# Antibody Fv variants against barrier-to-autointegration factor-like protein

Target, barrier-to-autointegration factor-like protein: MAGFLLFHRPSSQRGPSCSSRCFPGLSMSSTTQKHRDFVGEPMGDKSVTALSGIGATLGEKLRQQGFDKAYVVLGQFLLLKKDPEMFSEWLKDASGANGRQAAVCTQCLREWSDAFL

Starting Fv, numbered sequentially along each chain: VH: QVQLQQSGPRLVRPSQTLSLTCAISGDSMSKSYKRWSWIRQSPSRGLEWLGRTTVYLFIRNDYAVSVKSRITVNPDTSRNQFTLQLNSVTPEDTALYYCARRGHFDPFFVSDAFAYWGQGTLVTVSS VL: QSALTQPASVSGSPGQSITISCTGTSSDVESLIDVNWYQQHPDKAPKVLLYEDDERVSGVSSRFSGSKSGNTASLTISGLQAEDQADYHCSSRGSGRTIVFGGGTKLTVL

Computed backbone of the complex, before any changes:
């Protein structure tokens, strides 16, 4: 299962796919429950604060710029061609996120998009 | 290996424009997201970030407030170079000028830590 | 005035530990986000030691460590050695997508 790429999502690839190995430096235990809740189902109409790494403070800064729903932030991620450096930089500039918060959110969107797109 | 090679005049008269060029080898300005900066250093003010250009997808320039009215950083992707122009210089602009690129530490940690530096150009502004 | 304040100089003897502080001092410093530390020997460009407050660049000695509390970041050098004598600089994000540096600290190894 894996597959794709398996490993972990791209392609579908769950299990041995691209979890912590695709994004070195992230610990699954530090964001596990919020992250799992988000990536485990279609995002629907969820608030921007449902994204892993985005709490009330960062979410309010994003809402002020029109990014009030997780799907709007996904749109930005896709516009940047899922490039993790560009998306992380945008998120830091738009919300004031630090590098760790940006990395967590980038991983969250990457895993969601690998599973559902 | 990424290398940044600077060139440009070392003596500039007051009120003229300071122009420096940074040539890049071992990397490409246009193939991935990068941010290319100019930084200067003087005994009285230490290190000062002046500005940067970012050229992937869109060109975006960001400048320090202290020089924003006088500075332009221009990319030239065809020659794999970027330039600094600082207008209306005074003796207070005398400094050691560096070009720099941020490090790529991993895909998640986007940092403005400058891992690659040019050799430095000491520019003196005097009559 | 630099937006980040560092002591002008610090000194220590070989084997000791020293700490260099970096404190935000203006509205242009948005709560010390993503602090970086550089070492600079005479006539050389700065060399990054730490990024993202406390992440060590590959190849940098574990004697260098970083921390942050409130609006102050700190670089700690343990087991001080003669080659640690250099200038040390901090940087952080400033307002409006800018970068700001501290004024620098000259470390003397006695």
């Amino acid at each position: 299962m894996a597959g794709f790429l398996l490993f972990h999502r791209p392609s579908s690839q769950r299990g041995p796919s691209c979890s912590s190995r695709c994004f070195p430096g992230l610990s699954m235990s530090s964001t596990t429950q919020k992250h799992r809740d988000f990536v485990g189902e279609p995002m629907g109409d969820k608030s921007v604060t449902a994204l892993s790494g985005i709490g009330a403070t960062l979410g309010e800064k994003l809402r002020q710029q029109g990014f009030d729903k997780a799907y709007v932030v996904l749109g930005q991620f896709l516009l940047l061609k899922k490039d993790p450096e560009m998306f992380s930089e945008w998120l830091k500039d738009a919300s004031g996120a630090n590098g760790r918060q940006a990395a967590v959110c980038t991983q969250c969107l990457r895993e969601w998009s690998d599973a559902f797109l | 290996q990424v290398q940044l090679q600077q060139s440009g005049p070392r003596l500039v008269r007051p009120s003229q424009t300071l122009s420096l060029t940074c040539a890049i080898s071992g990397d490409s300005m246009s193939k991935s997201y990068k941010r290319w900066s100019w930084i200067r250093q003087s005994p009285s003010r230490g290190l000062e970030w002046l500005g940067r250009t970012t050229v992937y997808l869109f060109i975006r320039n960001d400048y320090a407030v202290s020089v924003k009215s006088r500075i332009t950083v221009n990319p030239d992707t065809s020659r794999n170079q970027f330039t600094l122009q600082l207008n209306s210089v005074t003796p207070e602009d005398t400094a050691l000028y560096y070009c720099a690129r941020r490090g790529h530490f991993d895909p998640f940690f986007v940092s403005d830590a400058f891992a690659y530096w040019g050799q430095g150009t000491l520019v003196t502004v005097s009559s | 005035q630099s937006a980040l304040t560092q002591p002008a100089s610090v000194s220590g003897s070989p084997g000791q530990s020293i700490t260099i502080s970096c404190t935000g001092t203006s509205s242009d410093v948005e709560s010390l986000i993503d602090v970086n530390w550089y070492q600079q020997h005479p006539d050389k460009a700065p060399k990054v030691l730490l990024y993202e407050d406390d992440e060590r660049v590959s190849g940098v000695s574990s004697r260098f460590s970083g921390s942050k509390s409130g609006n102050t970041a700190s670089l700690t050098i343990s087991g001080l050695q003669a080659e640690d004598q250099a200038d040390y600089h901090c940087s952080s994000r400033g307002s409006g997508r800018t970068i700001v540096f501290g004024g620098g600290t000259k470390l003397t190894v006695l």

All structures and binding effects here are computational predictions, and none is measured.

Candidate 1. Heavy Y56T shortens a CDR-H2 tyrosine that rests against target M86. The variant is predicted to be strongly affinity-lowering, so the starting design remains the baseline. No reliable pose emerges, but a plausible inference is that threonine is too short to cover the methionine as a ring does.

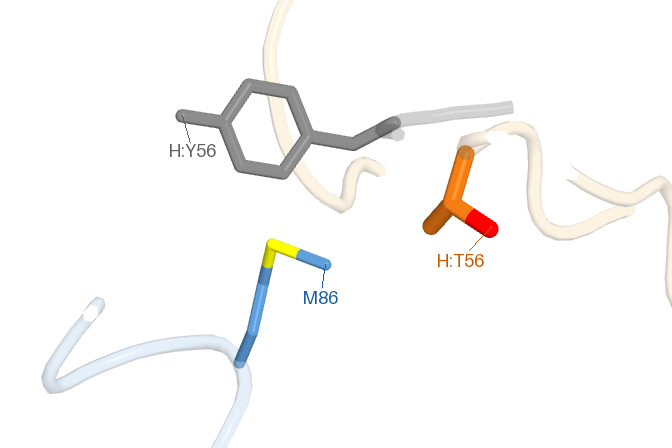
Heavy Y56T beside target M86, with the old side chain gray, the new one orange and the target blue. The close-ups each come from a single predicted structure, whose polar contacts are dashed; only those that persist from model to model count as bonds in the text.

Candidate 2. Heavy F108Y adds a hydroxyl to a CDR-H3 ring that touches target F23, P24, A103 and Q107. The prediction reads as probably a neutral change, and the baseline stands. In a shifted pose, the tyrosine meets target P84, A103, T106 and Q107, while light I33 leaves target N98. The contacts gained and lost seem to balance.

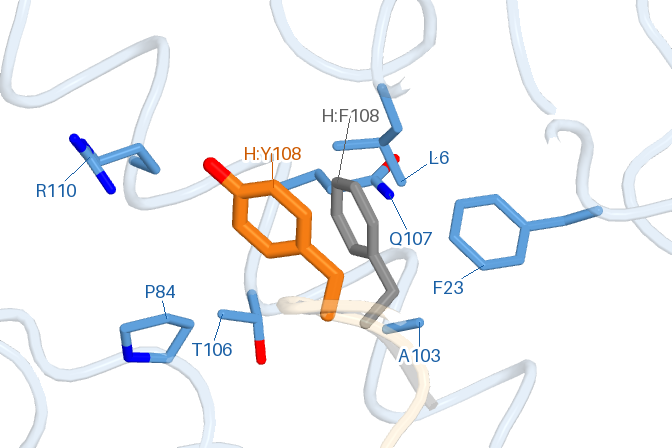
Heavy F108Y near target F23, P84, A103, T106 and Q107, with the old binder laid onto the new pose.

Candidate 3. Heavy V110R comes with light D54T. The valine lies against target E85 and S88 and makes a backbone hydrogen bond to target K92, while the aspartate forms a salt bridge with target R100. Here the pair sharply lowers predicted binding and is dropped. The model cannot place this variant with confidence. Crowding by arginine or loss of the bridge could be responsible.

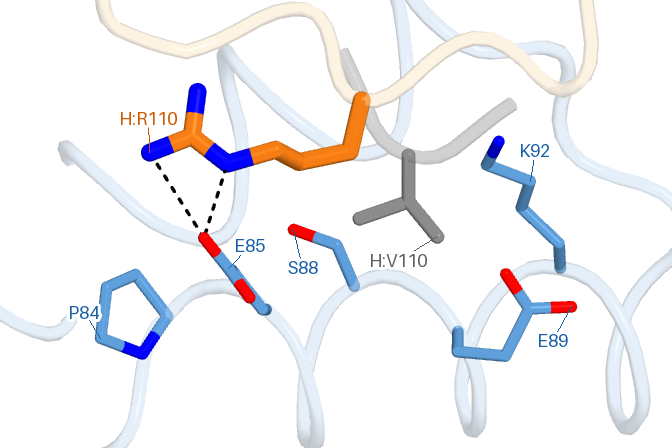
Heavy V110R among target P84, E85, S88, E89 and K92.

Candidate 4. Heavy Y33L and heavy Y56F alter two tyrosines that touch target M86, the first also meeting target E85 and E89. I'd call the pair a predicted loser for binding, and the baseline stays. There is no dependable pose, and the effect of losing one residue's ring cannot be separated from that of losing the other's hydroxyl.

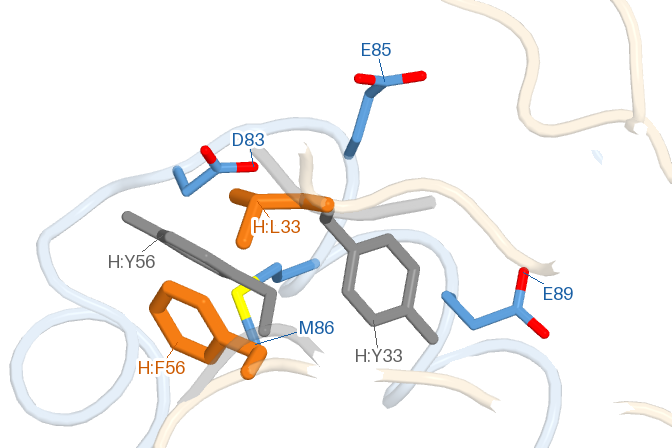
Heavy Y33L and Y56F, laid onto the earlier design's pose, near target D83, E85, M86 and E89.

Candidate 5. Heavy F109S replaces a CDR-H3 ring lying against target R100 and A103. Introduced into the baseline, it produces a computed gain in binding and is carried forward. The serine still touches A103 and hydrogen-bonds to the backbone of target G99, as light E52 loses its own bond there. Heavy F108 adds contacts with target T106 and R110, and heavy V110 gains a backbone hydrogen bond to target S88. A small polar residue probably lets the loop settle better.

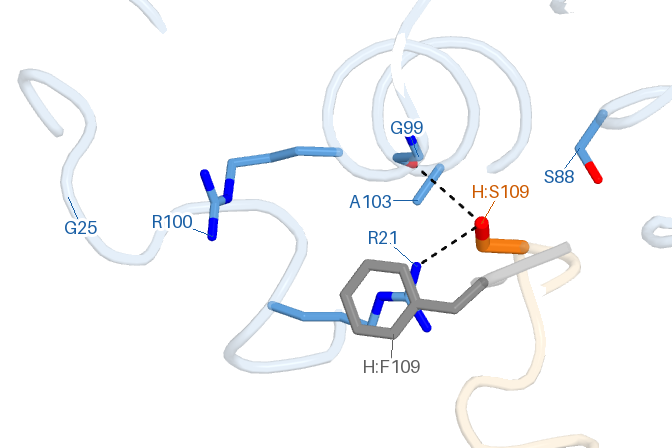
Heavy F109S near target S88, G99, R100 and A103.

Candidate 6. Heavy D106W is paired with light R93K. In this baseline, the aspartate hydrogen-bonds to target S19 and forms a salt bridge with target R21, while the arginine lies along target K92 and pairs with target D93. The variant is predicted to be affinity-lowering and is set aside. Tryptophan only grazes R21, and lysine keeps the D93 bridge but leaves K92. Heavy S109 also loses target A103, and heavy V110 its bond to target S88. Either replacement could account for the decline.

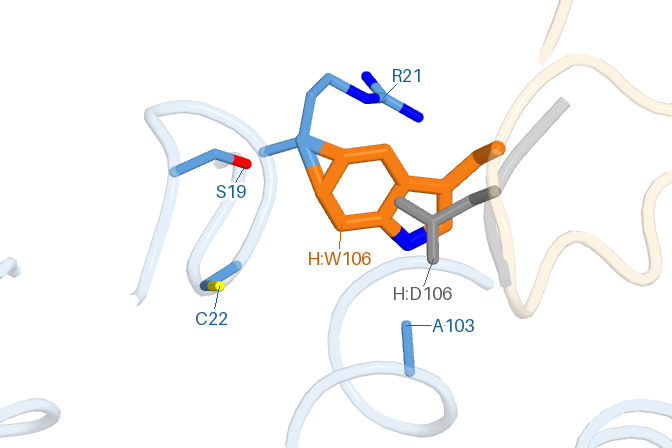
Heavy D106W near target S19, R21, C22 and A103.

Candidate 7. Heavy F108G removes the ring now spanning target A103, T106, Q107 and R110. By the computation this is probably a worse binder, so phenylalanine stays. Glycine makes a backbone hydrogen bond to target S88, but heavy V110 loses its own. Since tyrosine is tolerated in candidate 2, the likely cost is the missing ring against the target helix, perhaps along with a floppier loop.

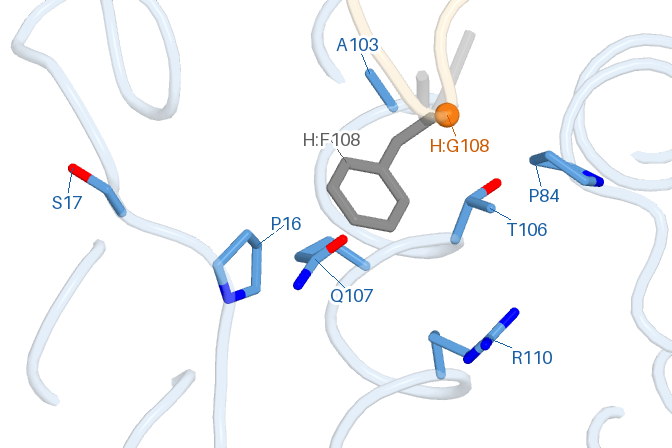
Heavy F108G near target P84, A103, T106, Q107 and R110.

Candidate 8. Light D34T changes a CDR-L1 aspartate that forms a salt bridge with target K92, touches target N98 and hydrogen-bonds to the backbone of target G99. Here the replacement greatly lowers modelled binding and is not kept. No trustworthy pose results. Threonine has no charge to offer the lysine and presumably cannot hold this network together.

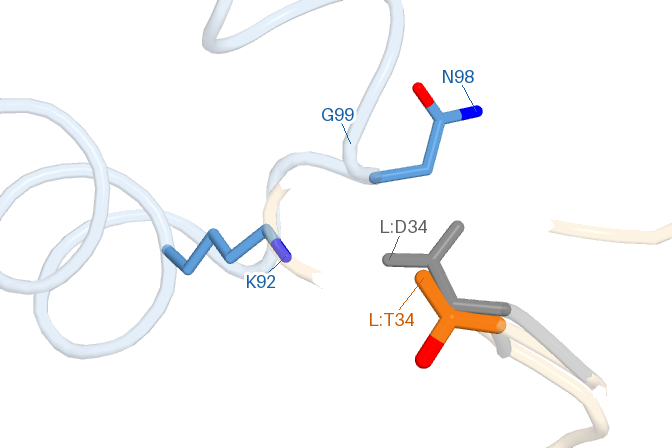
Light D34T, laid onto the earlier design's pose, beside target K92, N98 and G99.

Candidate 9. Heavy D106F puts a ring in place of the aspartate that engages target S19 and R21. I'd expect this one to lose binding, and the baseline is unchanged. Phenylalanine finds no lasting contact, and the backbone hydrogen bond to target S88 passes from heavy V110 to heavy F108. Like tryptophan, it appears to give up polar contacts without finding a surface to cover.

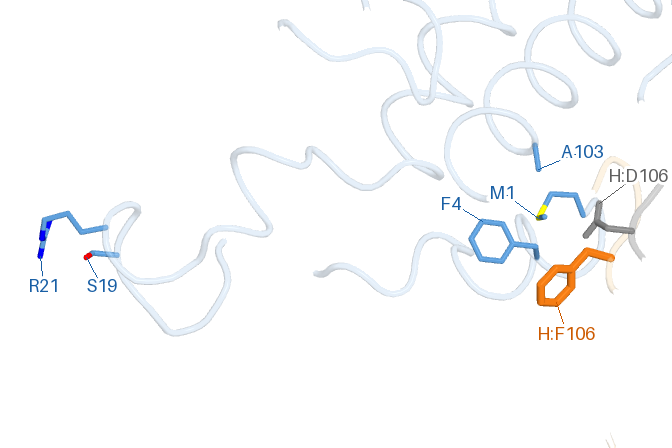
Heavy D106F with target M1, F4, S19, R21 and A103.

Candidate 10. Heavy R102K exchanges the CDR-H3 arginine that forms a salt bridge with target E89. Introduced into the baseline, it produces essentially no net change in predicted binding, and arginine is retained. Lysine pairs with target E85 instead, while packing is lost between heavy R35 and target E89 and between heavy H104 and target E85. A positive charge can apparently serve at either glutamate.

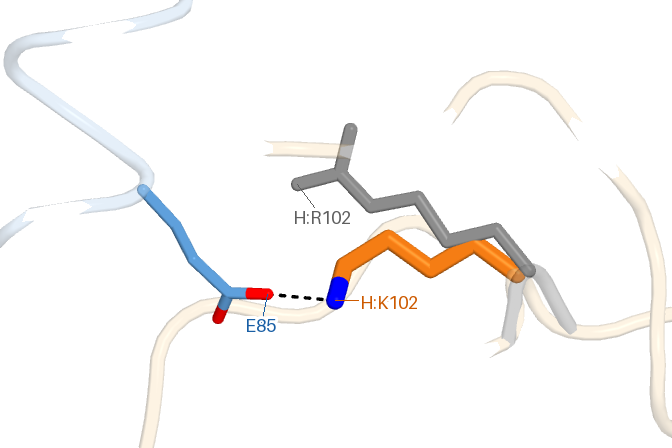
Heavy R102K beside target E85, with the old binder laid onto the new pose.

Candidate 11. Heavy H104N and heavy F105Q alter neighbours in CDR-H3. The histidine touches and hydrogen-bonds to target E85, whereas the phenylalanine has no consistent target partner. The variant is computed to be affinity-lowering and is dropped. Asparagine only brushes E85, glutamine remains unengaged, and heavy V110 loses its bond to target S88. New salt bridges, from heavy R35 to target D93 and heavy D112 to target K92, evidently do not compensate. The lost histidine bond is a plausible cause, though neither replacement is tested alone.

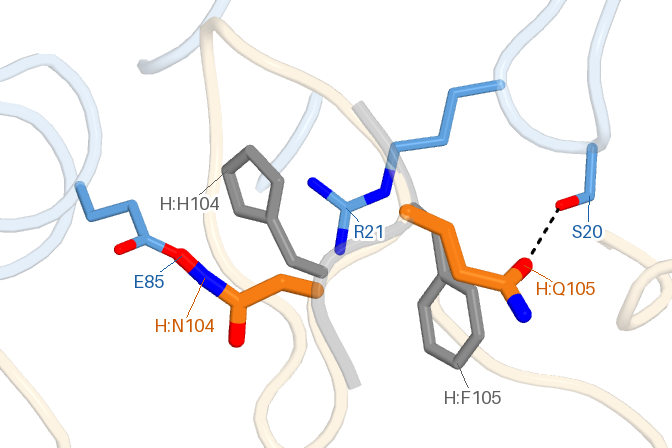
Heavy H104N and F105Q with target S20, R21 and E85.

Candidate 12. Heavy R35L comes with heavy L57Y. The arginine forms a salt bridge with target E89, and heavy L57 rests on target K81 and M86. I'd call the pair a predicted winner for binding, and both enter the baseline. Heavy L35 scarcely reaches E89. Heavy Y57 keeps the old contacts, adds target L80 and hydrogen-bonds to the backbone of target L79, while heavy Y56 gains a hydrogen bond to K81. The broader CDR-H2 contact may outweigh the lost bridge, but the gain belongs to the pair.

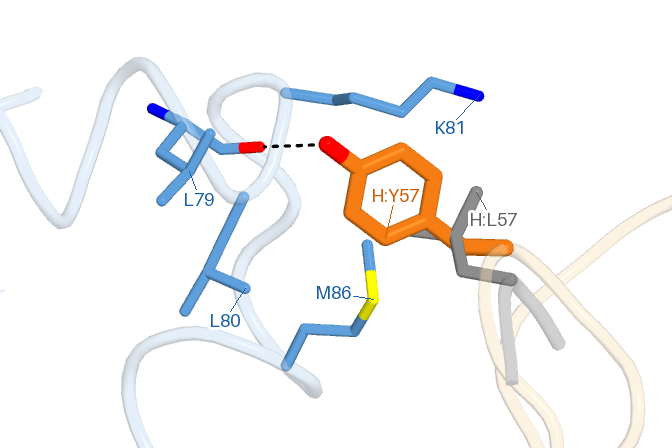
Heavy L57Y beside target L79, L80, K81 and M86.

Candidate 13. Heavy F58L trims a CDR-H2 residue that touches target M86 in this baseline. The modelled verdict is probably a neutral change, and it is not carried forward. Leucine leaves M86 and only skims target L80. With heavy Y33, Y56 and Y57 also around the methionine, this ring may be dispensable.

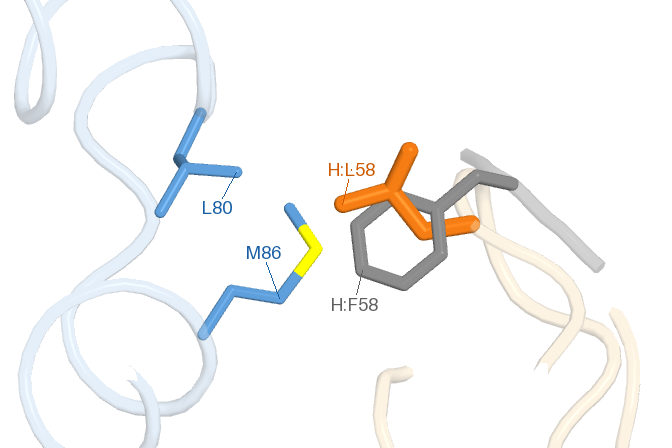
Heavy F58L near target L80 and M86.

Candidate 14. Heavy D106R reverses the charge of an aspartate that by now makes only glancing contact with target A103. Here the replacement raises predicted binding and joins the baseline. Arginine lies against target R100 and A103. Heavy S109 regains its hydrogen bond to target G99, heavy V110 meets target E89 and light I33 meets target G96, although heavy Y56 loses its bond to target K81. The like charge of R100 argues against simple attraction. A long, flexible side chain with a polar tip may instead reach a surface that the rigid aromatics miss, though those were tried on an earlier baseline.

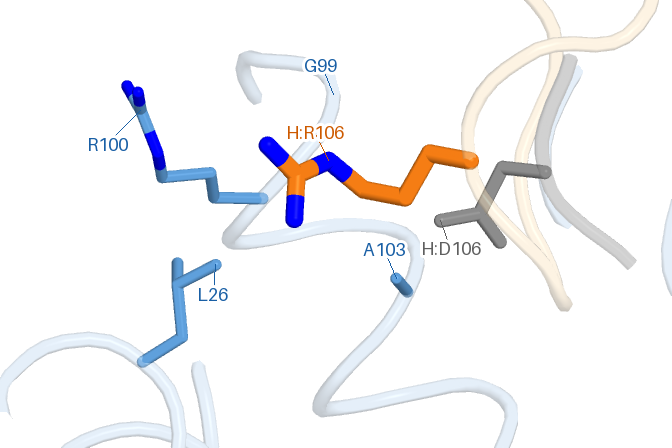
Heavy D106R near target L26, G99, R100 and A103.

Candidate 15. Heavy Y33F is combined with light I33K. The tyrosine touches target E85, M86 and E89 and hydrogen-bonds to E89, while the isoleucine rests on target G96 and N98. Introduced into the baseline, the pair produces a loss in computed binding and is not kept. Phenylalanine preserves the packing without the hydrogen bond, and lysine has no stable partner. Heavy K34 and R52 gain salt bridges to target E85 and E89 respectively, but light D34 loses its bridge to target K92 and heavy S109 its bond to target G99. Both replacements may contribute.

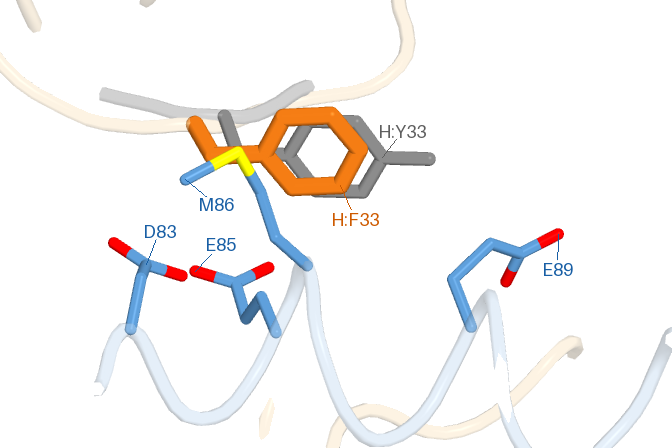
Heavy Y33F beside target D83, E85, M86 and E89.

The best design overall is candidate 14, which carries heavy R35L, L57Y, D106R and F109S and is predicted to bind far better than the start.

Final sequence: VH: QVQLQQSGPRLVRPSQTLSLTCAISGDSMSKSYKLWSWIRQSPSRGLEWLGRTTVYYFIRNDYAVSVKSRITVNPDTSRNQFTLQLNSVTPEDTALYYCARRGHFRPFSVSDAFAYWGQGTLVTVSS VL: QSALTQPASVSGSPGQSITISCTGTSSDVESLIDVNWYQQHPDKAPKVLLYEDDERVSGVSSRFSGSKSGNTASLTISGLQAEDQADYHCSSRGSGRTIVFGGGTKLTVL

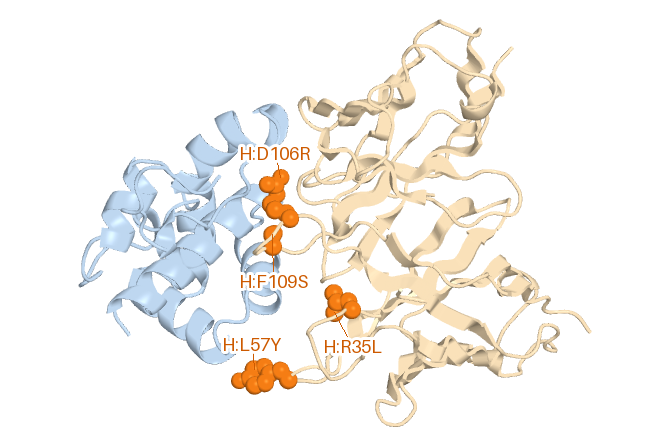
The final complex, with the target pale blue, the binder pale orange and side chains that differ from the start as orange spheres.

The predictions favor aromatic cover on two parts of this target. Tyrosines at heavy 33, 56 and 57 surround target M86 and offer hydrogen bonds nearby, with heavy Y57 supported only in combination with heavy L35. A phenylalanine or tyrosine at heavy 108 lies against the helix bearing target A103 and Q107. Around that ring, the favored residues are a small polar serine at heavy 109, arginine at heavy 106 and the existing compact valine at heavy 110.

The modelled interface also matches the target's charges. Light D34 meets target K92, light D54 and E55 meet target R100, and light R93 and R97 meet target D93. Target E85 and E89 face heavy H104 and a basic residue at heavy 102, where arginine and lysine fare alike.

The predictions disfavor small replacements for the rings at heavy 56 and 108, aromatics at heavy 106 and threonine in place of the acid at light 34. Replacements at heavy 33, 104, 105 and 110 and at light 33, 54 and 93 lower predicted binding in pairs, so they warrant caution while their individual costs remain unknown.